The binder covered a surface of 4-hydroxybenzoyl-CoA thioesterase, from Microbacteriaceae, where a helical face ran beside the edge of a β-sheet. The 63-residue minibinder laid two helices against that face and paired a strand with the sheet. Structures and binding outcomes here were predicted computationally, and none was measured in an experiment.

Target sequence: MNNGRYLSLFDLGRWDLLIRTGLFDAMKERGWYAVVSSETITFRKSLELWQRFDVESRFIGHDDKALFMEHRAVVDGEVYAKVIVRARMLRRTGGTVSHEEFFGALGRPEDVPGVEDWIHDWAAVSALPPTKAPAPSVWAD

Starting binder sequence: NFIDFMYDIMKEAMKYLAKNSGVTDGRFAKFSYDGENEEDRFIIEFLLEFLEDFKEFMEEEEQ

Folding the sequences together gives this model.
Amino acid sequence: MNNGRYLSLFDLGRWDLLIRTGLFDAMKERGWYAVVSSETITFRKSLELWQRFDVESRFIGHDDKALFMEHRAVVDGEVYAKVIVRARMLRRTGGTVSHEEFFGALGRPEDVPGVEDWIHDWAAVSALPPTKAPAPSVWAD
Amino acid sequence: NFIDFMYDIMKEAMKYLAKNSGVTDGRFAKFSYDGENEEDRFIIEFLLEFLEDFKEFMEEEEQ
């Protein structure tokens, strides 16, 4: 399985998580949608479609504006690849859905921890300017 | 409506691959795939294609 197929497989895992937690229904009812701002993927071993594997998905935390999810491809308890995804929840009527409101829709607003410091650092370092700010394509030499 | 129909199809197919796993503490989900199982092979390829079509349809409805 090539690296592009891993990304598609993890997209499926993300939808699985949203559906089975009941969040997707909650989002439809409230007019919310998600926008992925950043992903970091690590490949360790190639996955073959004749193999037996699991796709594991988890909400791992949040920051002021976004949620973090992790997906893993696992063969016999061994991680073959993983992704961490940072996504913002937006309203169709405008504005960002806070993590309190988001997890309130799941019925567990106070139980979800913040993320580890390195994940916050990664999100900060990898961020691009807001859409209303300039983001010129300049190479620093 | 049609969006609900597509959503229900995806839910049922995901339940098949979910097998014995459930959602733990509302934060974790797992699905399983066995490449030697003909039904698993068919369902996973169906889901990957369906998800792409579903995402495209959702973008059109959001305009």

The first design made the substitution M14F in the binder's first helix, where methionine touched the target's Leu12 and Asp16. Predicted affinity rose, and Phe14 was carried forward. The ring kept both neighbors and also reached Trp15 and Ile19, probably covering more of this largely nonpolar patch.

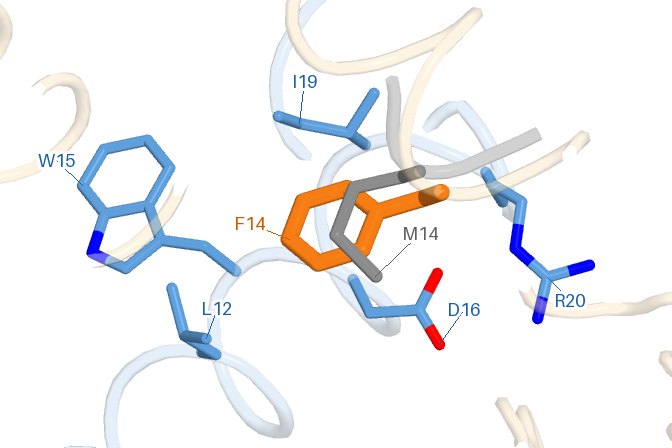
M14F beside target Leu12, Trp15, Asp16 and Ile19, with the old side chain gray, the new one orange and target residues blue. Dashes in these pictures mark polar contacts in a single prediction; the text goes by what most predictions agree on, which may be fewer bonds.

In the binder's second helix, L51M replaced a leucine lying against the target's Asp11, Leu12 and Trp15. Predicted affinity was about level with the best design so far, so leucine stayed. Methionine met the same residues, apparently an equivalent hydrophobic filling.

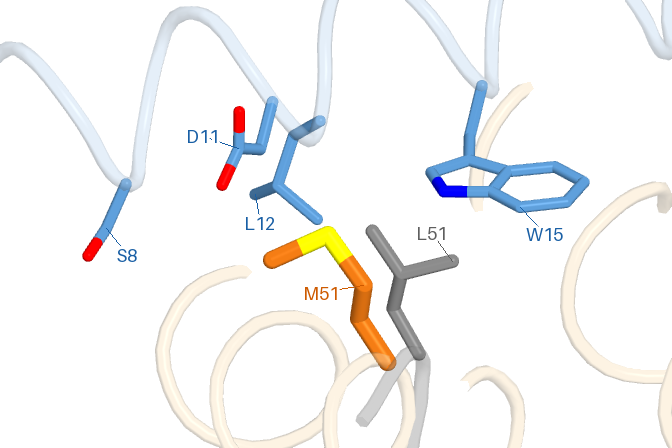
L51M with target Asp11, Leu12 and Trp15.

Ile44, in the same helix, only grazed the target's Leu12 before the substitution I44Y. The calculation favored this design, which became the best so far. Tyrosine rested against target Leu9, Leu12 and Phe53, suggesting that its ring filled space isoleucine could not reach.

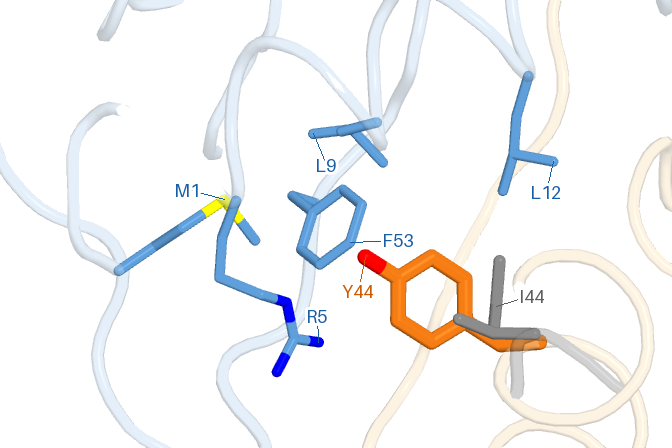
I44Y with target Leu9, Leu12 and Phe53.

E36N altered a binder loop residue that only brushed the target's Trp50. Predicted affinity hardly moved, and glutamate was retained. Asparagine was just as peripheral, so the charge probably mattered little.

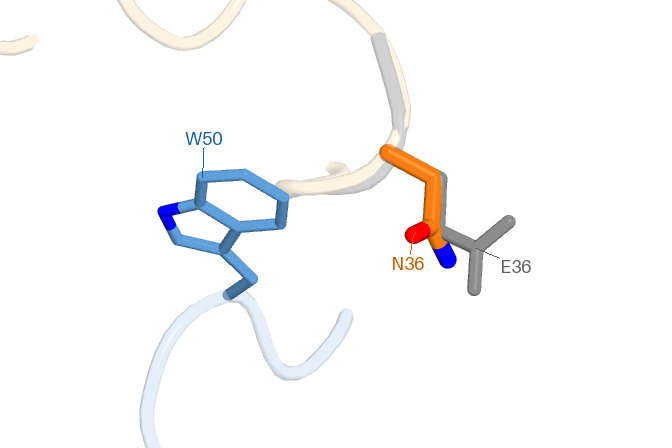
E36N beside target Trp50.

The next design combined D4L and K55S, at binder residues forming salt bridges with the target's Lys28 and Asp11, respectively. The pair was expected to hurt binding and was dropped. Leu4 found no steady partner, and Ser55 merely skimmed target Trp15. Losing the charge pairs was a plausible cause, though their shares could not be separated.

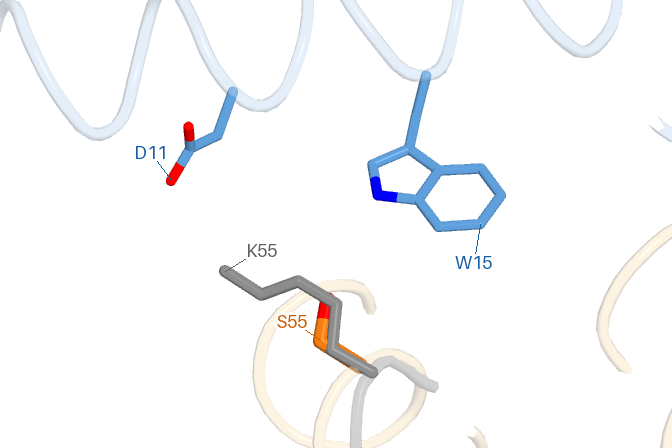
K55S with target Asp11 and Trp15.

K30Q and F54L came together. The binder's Lys30 lay along target Asp54 and Glu56, while its Phe54 touched target Trp15 and Phe24. Predicted affinity fell, and neither was kept. Gln30 lost Asp54, and Leu54 lost Phe24. Either removing a positive charge near acidic residues or shrinking the aromatic side chain could have been responsible.

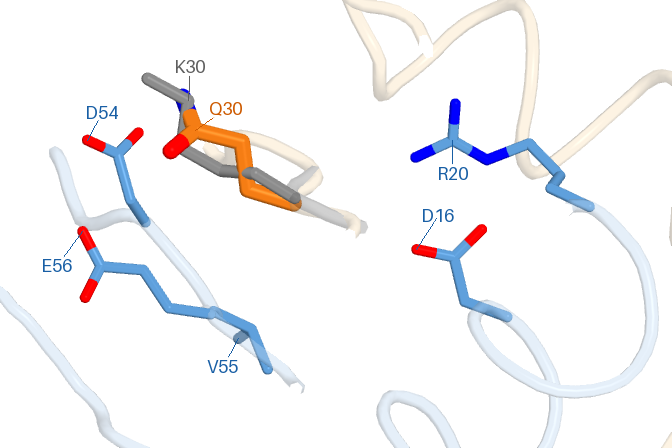
K30Q with target Arg20, Asp54 and Glu56.

D4E lengthened the binder aspartate paired with the target's Lys28. The calculation was indifferent, and Asp4 remained. Glutamate made no lasting contact, implying that this salt bridge was dispensable and casting more suspicion on K55S in the earlier pair.

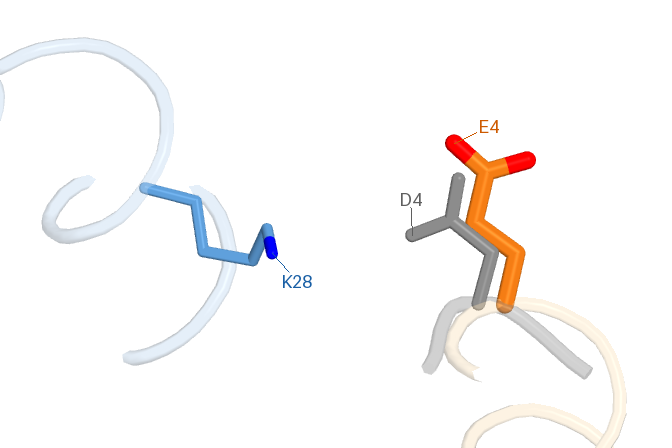
D4E near target Lys28.

F14L and F54M replaced the binder rings flanking the target's Trp15, of which Phe14 also met Ile19 and Phe54 met Phe24. This design was disfavored by the calculation and set aside. Leu14 kept only target Leu12 and Asp16, and Met54 only Trp15. Reduced nonpolar coverage at either position might explain the result.

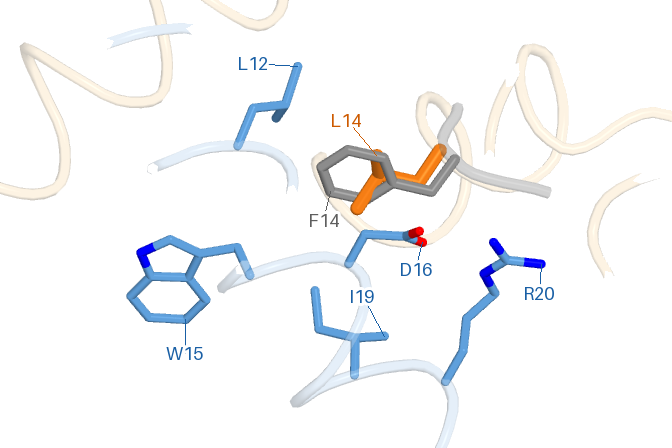
F14L with target Leu12, Trp15, Asp16 and Ile19.

Another design paired F14Y, in the target patch around Trp15, with G35Q, at a binder glycine whose backbone hydrogen-bonded to target Trp50. Predicted affinity was lower, so both were discarded. Tyr14 kept the ring's contacts and added a hydrogen bond to the target's Leu12 backbone, while Gln35 bonded to the backbone of Glu48 and Gln51. These gains did not explain the decline, though burying a hydroxyl or losing contacts along the binder strand may have been costly.

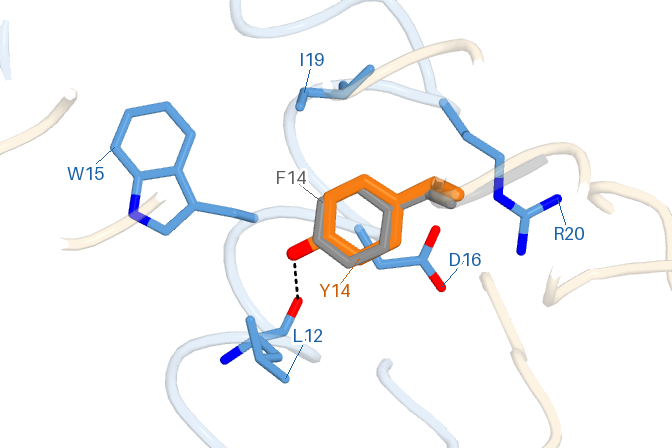
F14Y with target Leu12, Trp15, Asp16 and Ile19.

F31Q and Y44M changed the binder's strand and second helix. Phe31 touched target Leu12, Asp16 and Val55, and Tyr44 touched Leu9, Leu12 and Phe53. Together they were expected to reduce affinity and were not adopted. Gln31 preserved the backbone pairing with Val55, but its side chain met only Asp16, and Met44 met only Leu9. Uncovering Leu12 and its hydrophobic neighbors was the likely cost.

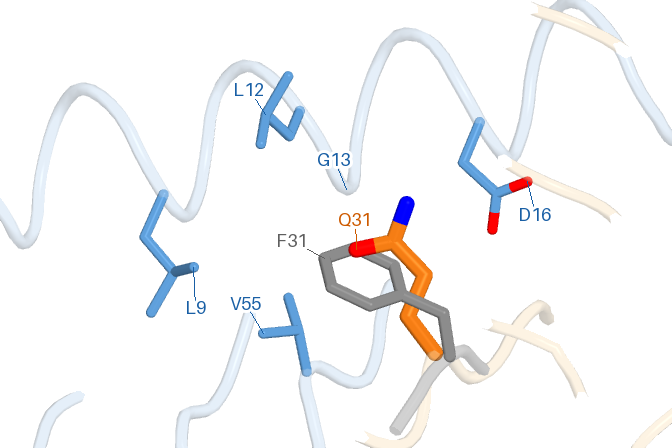
F31Q with target Leu9, Leu12, Asp16 and Val55.

At the end of the binder strand, D34Y replaced an aspartate that formed a salt bridge with the target's Arg52. Predicted affinity fell sharply, and Asp34 stayed. Tyrosine still leaned on the arginine but could not complement its charge, which probably accounted for part of the loss.

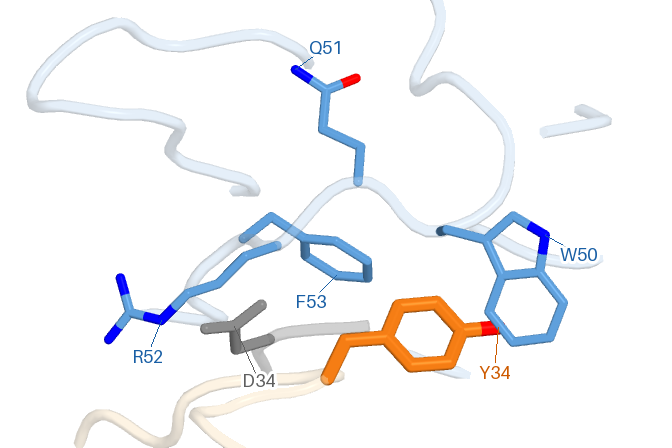
D34Y with target Arg52 and its neighbors Gln51 and Phe53.

F14V put a short, branched side chain where the binder's ring spanned target Leu12, Trp15, Asp16 and Ile19. Predicted affinity was far lower than for the best design so far, which stood. Valine touched Asp16, Ile19 and Arg20 but missed Leu12 and Trp15, evidently too small to span the patch.

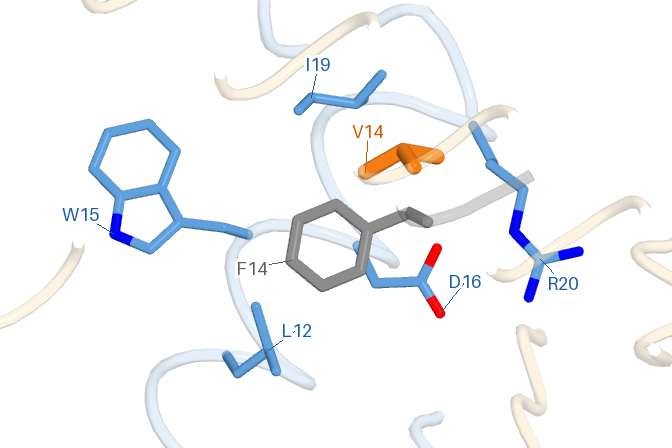
F14V with target Leu12, Trp15, Asp16, Ile19 and Arg20.

F28Q exchanged a binder strand residue resting on the target's Glu56 and Arg58. Predicted affinity was essentially unchanged, and Phe28 was kept. Glutamine gave up Glu56 but hydrogen-bonded to Arg58, seemingly an even trade on this polar surface.

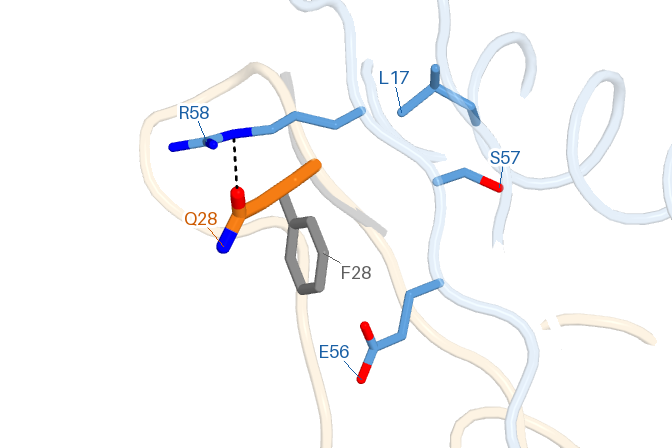
F28Q with target Glu56 and Arg58.

Y33V was then combined with L51M. The binder's Tyr33 touched target Trp50 and Phe53, and its Leu51 touched Asp11, Leu12 and Trp15. The calculation showed no clear preference, so neither was carried forward. Met51 again matched leucine's contacts, while Val33 lost Trp50 but kept its contact and backbone pairing with Phe53, suggesting that the ring was optional. The binder's Asp34 also lost its salt bridge, so that bond alone was unlikely to explain D34Y.

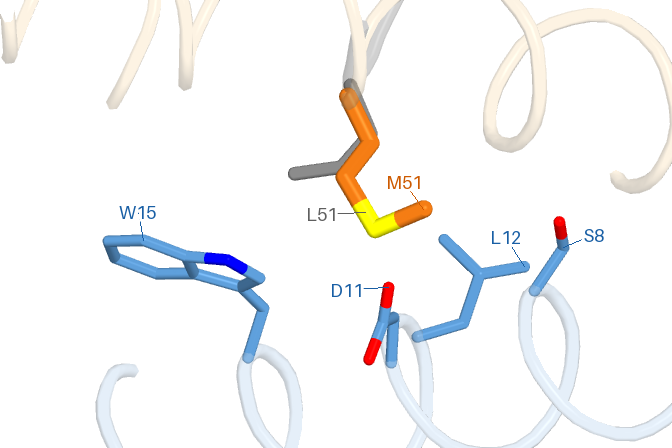
L51M with target Ser8, Asp11, Leu12 and Trp15.

G26H added a side chain in the loop before the binder strand, where glycine lightly contacted target Thr21 and Leu106. It was expected to hurt binding and was left behind. Histidine reached target Arg108 and hydrogen-bonded to Asp111, but the binder's Ser21 and Val23 lost their hold on target Arg20. The loop may have needed glycine's flexibility to sit well.

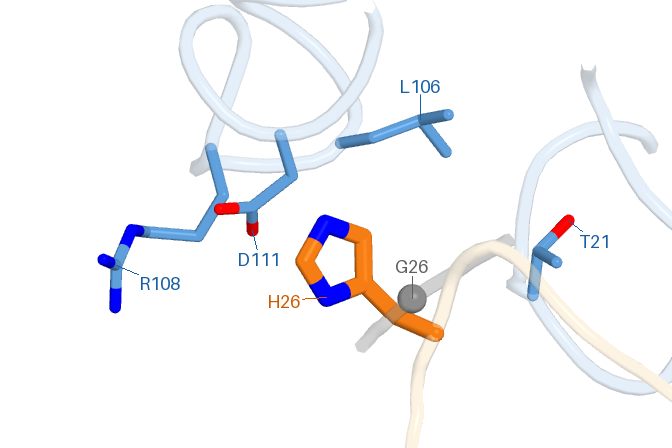
G26H with target Thr21, Leu106, Arg108 and Asp111.

In the same loop, S21Y replaced a serine with a backbone hydrogen bond to the target's Arg20. Predicted affinity dropped, and serine remained. The bond survived and the ring gained no partner, so the contacts offered no clear explanation.

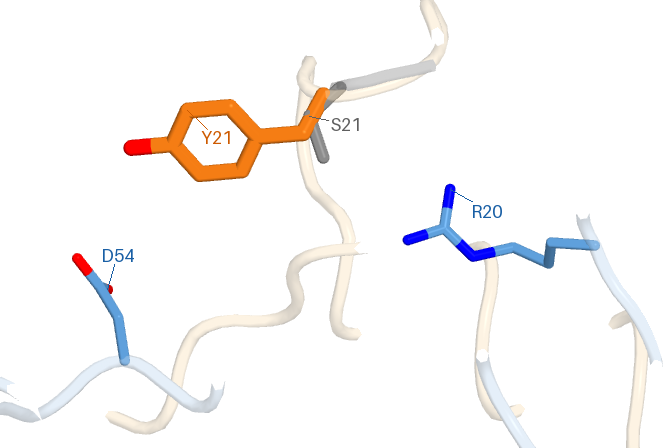
S21Y with target Arg20 and Asp54.

A29T and Y33V both fell on the binder strand. Ala29 touched target Leu17 and paired with the backbone of Ser57, while Tyr33 met Trp50 and Phe53. Predicted affinity was higher, making this the best design so far. Thr29 kept alanine's contacts, hydrogen-bonded to target Asp16 and reached Arg20, while Val33 held on to Phe53. Since Y33V had appeared in a neutral design, threonine was the likelier contributor, although it was never tried alone.

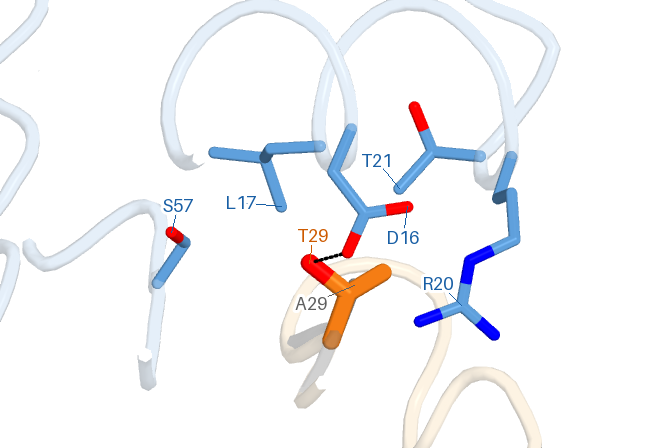
A29T with target Asp16, Leu17, Arg20 and Ser57.

G35Q was next tried by itself, at a binder glycine now paired with the backbone of target Gln51. Predicted affinity stayed about the same, and Gly35 was retained. Glutamine hydrogen-bonded to the target backbone at Glu48 and Gln51 and touched Leu49, Trp50 and Phe53, perhaps only offsetting the loss of glycine's freedom. This hinted that F14Y had been the liability in the earlier combination.

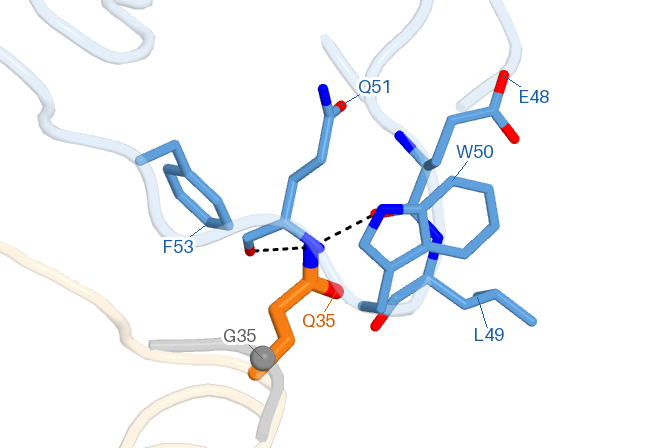
G35Q with target Glu48, Leu49, Trp50, Gln51 and Phe53.

The best design overall carried M14F, A29T, Y33V and I44Y. Its predicted affinity was far higher than the starting binder's, and its interface was modelled with confidence.

Final binder sequence: NFIDFMYDIMKEAFKYLAKNSGVTDGRFTKFSVDGENEEDRFIYEFLLEFLEDFKEFMEEEEQ

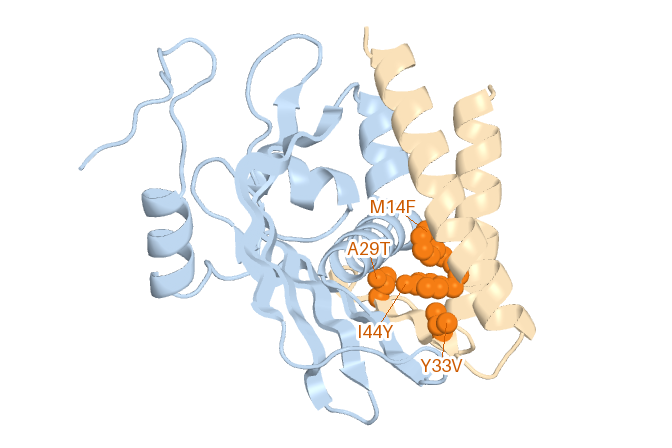
The final complex, with the target pale blue, the binder pale orange and side chains that differ from the start as orange spheres.

Against this target, the predictions favored aromatic coverage of the helical face, anchored by a binder strand paired with the target backbone at Phe53, Val55, Ser57 and Phe59. The clearest preferences were binder Phe14 over target Leu12, Trp15 and Ile19, and binder Tyr44 near target Leu12 and Phe53. Combined substitutions also supported keeping the binder's Phe31 and Phe54, while position 51 accepted leucine or methionine.

Among polar residues, the calculation favored binder Asp34 beside target Arg52 and, less certainly, Thr29 beside Asp16, Lys30 near Asp54 and Glu56, and Lys55 opposite Asp11. Binder positions 4, 28, 33, 35 and 36 tolerated some variation. It argued against a smaller side chain, and probably a hydroxyl, at binder position 14, tyrosine at 34, and bulky rings at loop positions 21 and 26.